# A nanobody at the tyrosine loop of an Aurantimonas toxin

A tyrosine on a surface loop offers a binder two things at once: an aromatic ring to lie against and a hydroxyl group for hydrogen bonding. Such a residue marks the site on this target, a toxin from Aurantimonas sp. 22II-16-19i, or possibly one domain of it. All structures and binding outcomes here are predicted, not measured.

Target sequence: MKIAWSDEKDAILKQQYGFGFDRVVVALSAERLLDERAHPNRVRYPHQYQWIVEIDGYAWVVPFVRRADGVFFKTMYPSRKATKHYLESRK

Starting nanobody sequence: QVQLVESGGGSAQPGGSLRLSCAVSGSLDNIESGGWFRQAPGKQRELVARILSDETNTNYADSVKGRFTISRDNGWNTVYLQSNSLKPEDSAVYYCNVVQETPDGWGVYNYWGQGTQVTVSS

The two are predicted to dock like this:
């Protein structure tokens, strides 16, 4: 599976959050993938998905487009809702 | 739908302190991140500090670690930056930012204030 992203977007995320898409790749390699979601509008957005990953004890949402040979990360952002659902509900 | 107004900027002596405040108003549901950024003349805007909805999840620029503290109230009405041990290189316009998840959960809105000047004498 090939993982790609925009270098321009990655730079914006590094300025915004202090890190970028490479931390998602690290999280995936460390088995920190919490869930995958398909976009609910399958007709309009048939190739759009989200990964939910744990980074530093918090859940991050990573929207992506699925391609024939891999994925393209669109962005990433932290989610309180996902953190509560996937991390705080676990015992 | 979110408005940000910074305050608390001004002049300081080296070693002094300023407390910056960001008043957040409007529709405050689903705010996920608050942050302080700064921009000196001729430079790109840089992250100073950010805080997530879990108040203990913070991140700081290396240049301010141990000197600056970001905090917020429980309702996201105000985001603070306590700026201690100020140095001339901290002189910049400081901008508040918040990130709000869209209602469908498939994106975010970014909001920025107009900025407040911090000037530390050399």
């Amino acid at each position: 599976m090939k993982i790609a992203w925009s270098d321009e977007k990655d730079a914006i995320l590094k300025q915004q959050y202090g890190f970028g898409f490479d931390r998602v790749v690290v999280a995936l390699s460390a088995e920190r993938l919490l869930d995958e979601r398909a976009h609910p509008n399958r007709v309009r957005y048939p190739h759009q998905y989200q990964w939910i990953v744990e980074i530093d004890g918090y859940a991050w949402v990573v929207p992506f487009v699925r391609r024939a040979d891999g994925v393209f990360f669109k962005t990433m952002y932290p989610s309180r809702k996902a953190t509560k659902h996937y991390l705080e509900s676990r015992k | 739908q979110v408005q940000l107004v910074e305050s608390g900027g001004g002049s300081a002596q080296p070693g002094g302190s300023l407390r910056l405040s960001c008043a957040v108003s409007g529709s405050l549901d689903n705010i996920e991140s608050g942050g302080w950024f700064r921009q000196a003349p001729g430079k790109q805007r840089e992250l100073v500090a950010r805080i997530l909805s879990d108040e203990t999840n913070t991140n700081y620029a290396d240049s301010v670690k141990g000197r600056f503290t970001i905090s917020r109230d429980n309702g996201w009405n105000t985001v603070y930056l306590q700026s201690n041990s100020l140095k001339p290189e901290d002189s910049a316009v400081y901008y508040c930012n918040v990130v709000q998840e869209t209602p469908d959960g498939w994106g975010v809105y970014n909001y920025w204030g107009q900025g407040t000047q911090v000037t530390v004498s050399s």

Numbering runs sequentially along each chain and follows no antibody scheme. The loop tyrosine is target Tyr77, met by Glu101, Gly105 and Val108 of the binder's CDR3. CDR1 lies along target Pro78 to Arg80, while CDR2 reaches target Tyr17 and Tyr58. Each candidate is made from the working design, the best so far, and compared with it.

## Leucine in place of Val99, phenylalanine in place of Trp106

In CDR3, Val99 grazes target Gln16 and Tyr17, while Trp106 rests against target Arg37 to Pro40 and Gln48 to Gln50. Predicted binding after the two substitutions is about the same, and neither is kept.

Leu99 packs against both of its target neighbours, Phe106 exchanges target Arg37 for Pro63, and binder Asp104 gains a hydrogen bond to target His39. A smaller ring may suffice, although the two changes could offset each other.

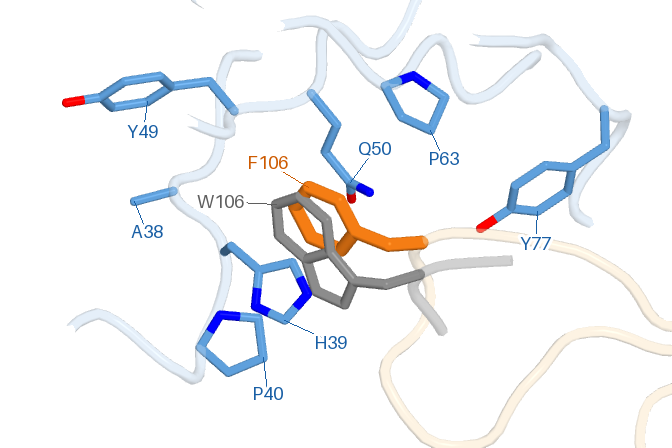
Phenylalanine (orange) in place of Trp106 (gray), with target residues including His39, Pro40, Gln50 and Pro63 in blue. Each close-up shows one of several predicted models, with close polar atoms joined by dashes; only those that persist from model to model count as bonds in the text.

## Glutamine in place of Trp106

This candidate puts a polar amide where the tryptophan ring covers the patch around target His39 and Gln50. The substitution is predicted to weaken binding. No reliable bound arrangement emerges, which suggests that the patch needs a broad, flat partner.

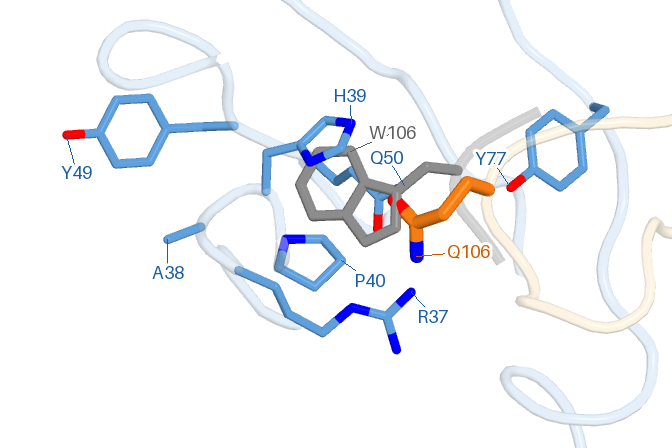
Glutamine in place of Trp106, with target Arg37, His39, Pro40 and Gln50.

## Methionine in place of Asn110

Asn110 of CDR3 only brushes target Gln16. With methionine there, the binder is expected to hold far more loosely than the working design. It cannot be placed on the target with confidence, a loss that so slight an original contact does not explain.

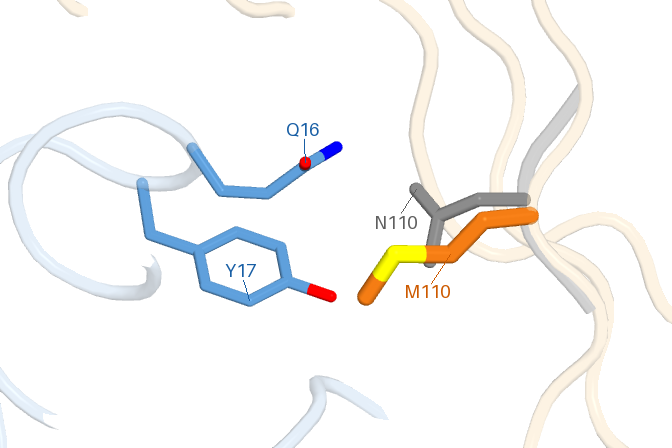
Methionine in place of Asn110, with target Gln16 and Tyr17.

## Leucine in place of Arg50

Arg50 of CDR2 lies against target Tyr17 and hydrogen-bonds to its backbone. With leucine, the complex is predicted to form more readily, and this candidate becomes the working design.

Leu50 keeps the packing without the hydrogen bond, and binder Asn57 loses its bond to the backbone of target Asp56. A compact hydrocarbon probably suits the tyrosine ring better than a long, charged chain that is costly to withdraw from water.

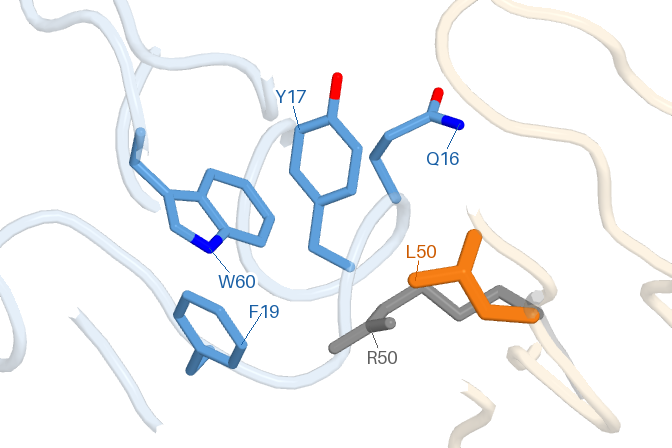
Leucine in place of Arg50, with target Gln16, Tyr17, Phe19 and Trp60.

## Leucine in place of Val99, phenylalanine in place of Gly107

Both CDR3 residues make glancing contacts, Val99 with target Gln16 and Tyr17, and Gly107 with target Tyr77. The pair of substitutions leaves a much weaker predicted binder.

Leu99 now meets target Tyr77, and Phe107 finds no lasting partner. Among other shifts, the hydrogen bond to target Gln16 passes from binder Asn97 to Asn110. The loop appears to rearrange, though neither substitution can be blamed alone.

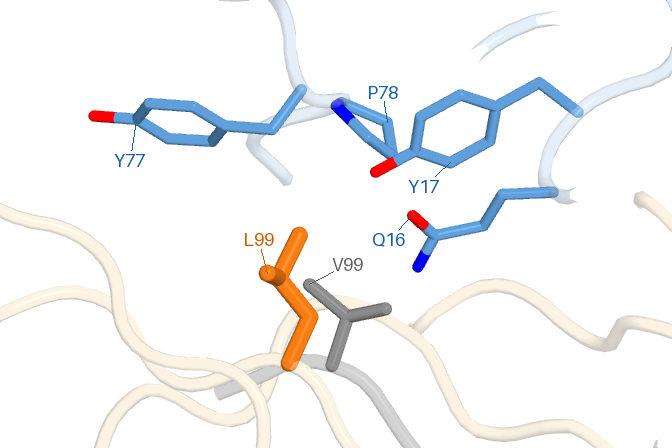
Leucine in place of Val99, with target Gln16, Tyr17, Tyr77 and Pro78.

## Phenylalanine in place of Leu52

Leu52 of CDR2 sits against target Tyr58 and Pro78. Computed binding after the change to phenylalanine is sharply reduced. The ring touches the same two residues, but binder Glu32 loses its packing against target Pro78. The larger side chain may crowd its neighbour off a shared surface.

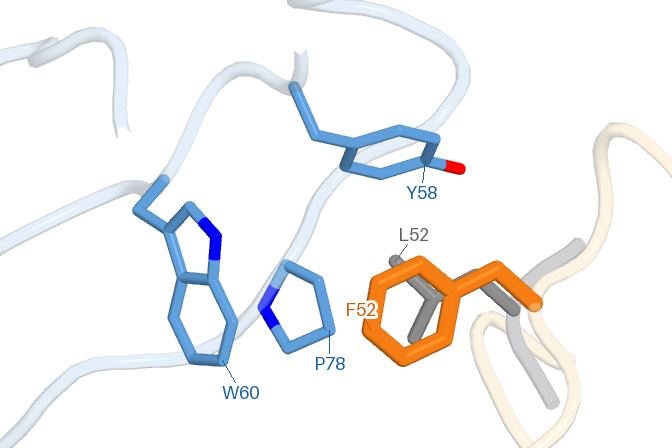
Phenylalanine in place of Leu52, with target Tyr58, Trp60 and Pro78.

## Methionine in place of Leu50

Binder Leu50 rests on target Tyr17. Methionine, also nonpolar but unbranched, is predicted to weaken binding. It reaches the same tyrosine, so the difference plausibly lies in shape, or in the greater cost of holding a flexible chain still.

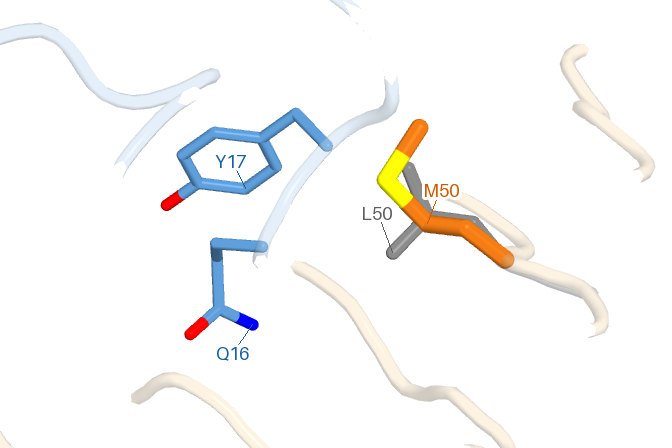
Methionine in place of Leu50, with target Gln16 and Tyr17.

## Histidine in place of Gly107

Binder Gly107, which skims target Tyr77, now changes alone. The histidine candidate is modelled as binding more loosely than the working design.

His107 still scarcely reaches the tyrosine. Binder Glu101 loses its hydrogen bond to target Tyr77, and framework Leu47 loses its packing against target Tyr17. Glycine's small size or backbone freedom may help CDR3 settle into position.

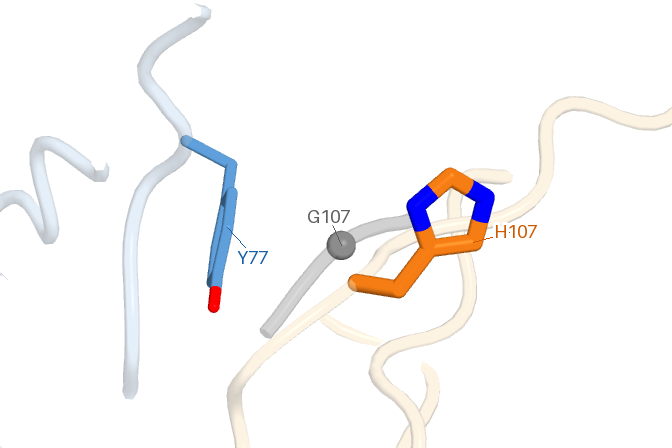
Histidine in place of Gly107, with target Tyr77.

## Arginine in place of Gly105

Gly105 of CDR3 hydrogen-bonds through its backbone to target Gln50 and Tyr77. With arginine here, the complex is expected to form more readily, and the substitution joins Leu50 in the working design.

Both backbone bonds persist, although binder Asn59 loses its bond to the backbone of target Tyr17. The new side chain lies against target Lys81, where added packing may outweigh the repulsion between two positive charges.

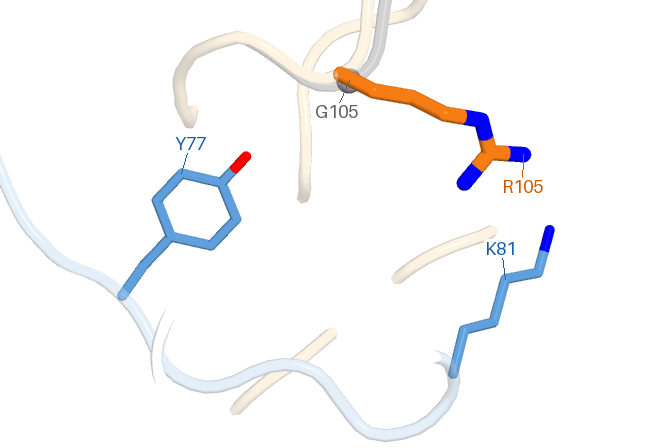
Arginine in place of Gly105, with target Tyr77 and Lys81.

## Tyrosine in place of Glu32

Glu32 of CDR1 lies over target Pro78 and Ser79 and hydrogen-bonds to the backbone of target Arg80. Tyrosine leaves the nanobody a far weaker binder in the prediction, with no dependable pose. A carboxylate is well suited to a backbone NH group, and a bulky phenol probably cannot reproduce that geometry.

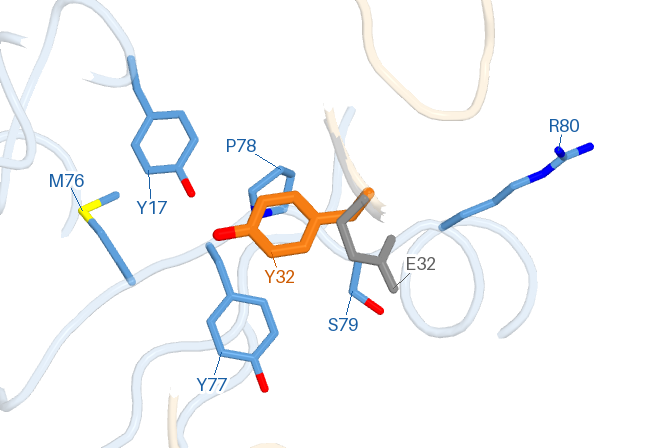
Tyrosine in place of Glu32, laid onto the earlier design's pose, with target Pro78, Ser79 and Arg80.

## Alanine in place of Ser53, threonine in place of Val99

Ser53 of CDR2 leans on target Arg80, and binder Val99 lightly touches target Gln16 and Tyr17. Predicted binding after these substitutions is improved, and both enter the working design.

Ala53 keeps the packing and adds a backbone hydrogen bond to target Tyr58. Thr99 remains peripheral, and binder Asn59 regains its bond to target Tyr17. CDR2 may sit better, but the benefit cannot be assigned to either change alone.

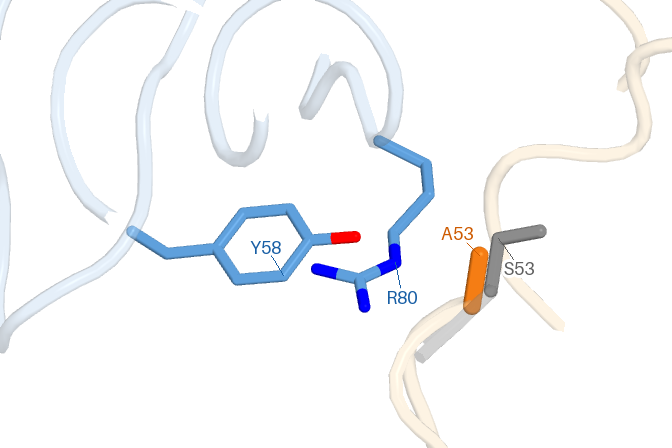
Alanine in place of Ser53, with target Tyr58 and Arg80.

## Leucine in place of Glu32

Here a hydrocarbon replaces the binder glutamate that spans target Pro78 to Arg80. The candidate is predicted to bind far more loosely than the working design, and its position on the target is uncertain. Leucine is close to glutamate in size, which points to the carboxylate and its hydrogen bond as the important feature.

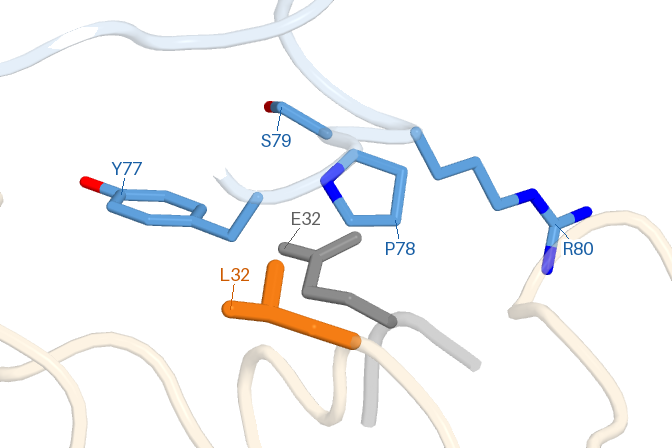
Leucine in place of Glu32, with target Tyr77, Pro78, Ser79 and Arg80.

## Glycine in place of Arg105

In the working design, Arg105 retains its backbone bonds to target Gln50 and Tyr77 but no longer packs steadily against target Lys81. If it reverts to glycine, the complex is expected to form less readily.

The backbone bonds survive, while binder Asn30 loses a hydrogen bond to target Lys81. Arginine's advantage may therefore be partly indirect, perhaps through a less flexible loop.

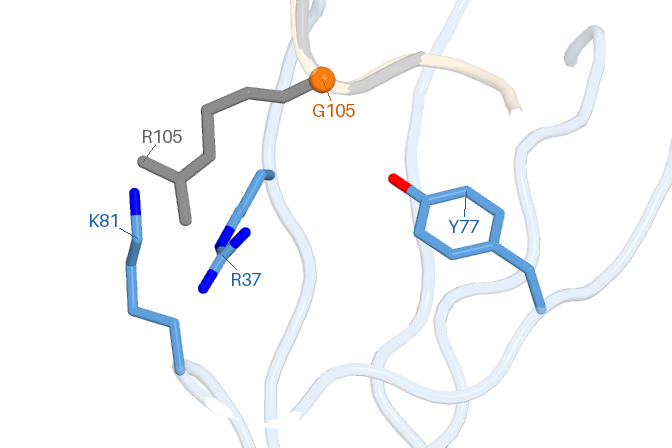
Glycine in place of Arg105, with target Arg37, Tyr77 and Lys81.

## Leucine in place of Asp54

Asp54 of CDR2 touches target Tyr58 and Arg80. Leucine leaves a predicted binder of about equal strength, so aspartate stays.

Leu54 extends the packing to target Thr83 and Lys84 and makes a backbone hydrogen bond to target Tyr58. Binder Asn110 gains a bond to target Gln16, while binder Asn30 loses its bond to target Lys81. A wider contact surface brings no evident net gain.

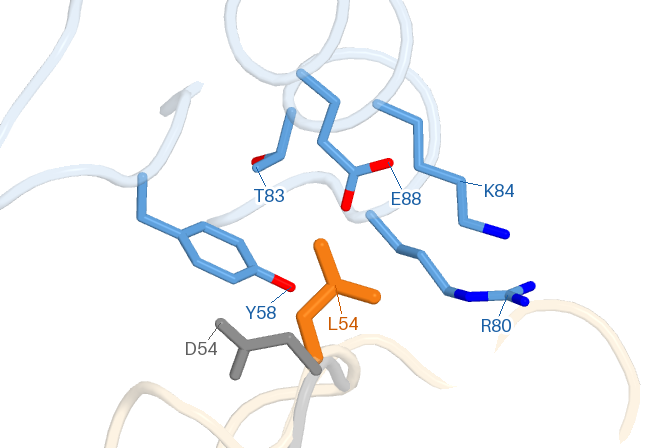
Leucine in place of Asp54, with target Tyr58, Arg80, Thr83 and Lys84.

## Tyrosine in place of Arg105, valine in place of Gly107

The backbone of binder Arg105 bonds to target Gln50 and Tyr77, and binder Gly107 grazes the latter. Together the substitutions are predicted to weaken binding greatly.

Tyr105 keeps those bonds and packs against target Arg37, Val61, Lys81 and Ala82, while Val107 makes little contact. Binder Glu101 switches its hydrogen bond from target Tyr77 to Ser79, and CDR1 loses contacts with target Pro78 and Lys81. The disturbance at Glu101 recalls the His107 candidate, making the lost glycine a plausible but unproven cause.

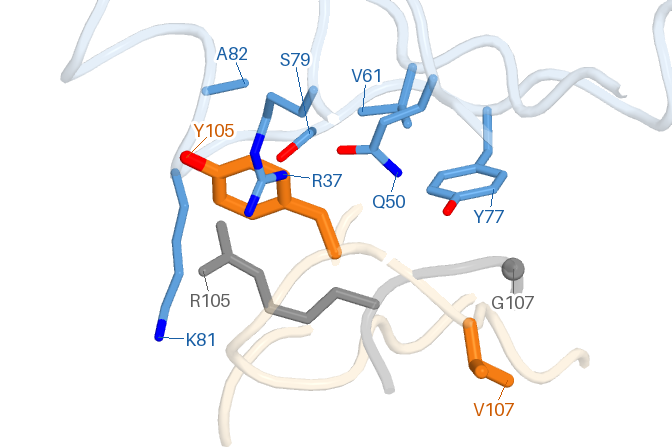
Tyrosine in place of Arg105 and valine in place of Gly107, with target Arg37, Gln50, Tyr77 and Lys81.

## Methionine in place of Leu50, glutamine in place of Asn110

Binder Leu50 lies against target Tyr17, and binder Asn110 just reaches target Gln16. Modelled binding after both substitutions is reduced. The contacts are essentially unchanged and offer no explanation. Methionine was unfavorable alone and could account for the loss, leaving glutamine's effect unknown.

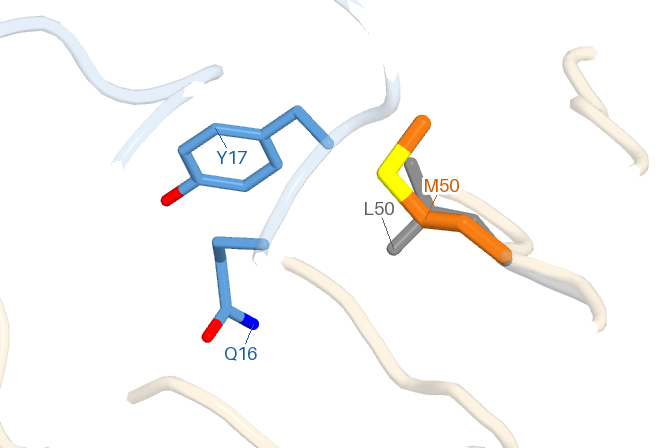
Methionine in place of Leu50, with target Gln16 and Tyr17.

## The resulting design

The best design carries leucine in place of Arg50, alanine in place of Ser53, threonine in place of Val99 and arginine in place of Gly105. It is predicted to bind far better than the starting nanobody, with a confidently modelled interface.

Final sequence: QVQLVESGGGSAQPGGSLRLSCAVSGSLDNIESGGWFRQAPGKQRELVALILADETNTNYADSVKGRFTISRDNGWNTVYLQSNSLKPEDSAVYYCNVTQETPDRWGVYNYWGQGTQVTVSS

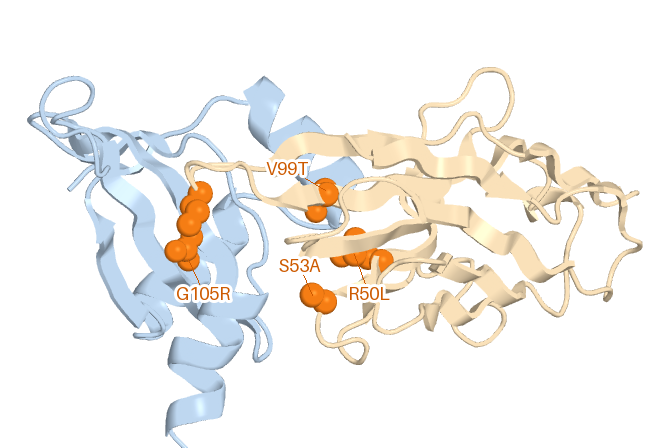
The whole final complex, with the target pale blue, the binder pale orange and the side chains that differ from the start as orange spheres.

## What the target wants from a binder

Along the target loop that bears Tyr77, the predictions favor glutamate at binder position 32, bonded to the backbone of target Arg80, and leucine at 52, against target Tyr58 and Pro78. In CDR3 they favor arginine over glycine at 105, a broad aromatic ring at 106 and glycine at 107, with Glu101 keeping its bond to target Tyr77. Against target Tyr17, leucine at binder position 50 outperforms the longer arginine and methionine. Alanine at 53 and threonine at 99 are supported only as a pair.

The predictions disfavor tyrosine or leucine at binder position 32, phenylalanine at 52, glutamine at 106, added bulk at 107 and methionine at 110. Extra contacts alone are a poor guide here: the favored side chains fit their own patch while leaving the binder's hold on target Tyr77 to Arg80 intact.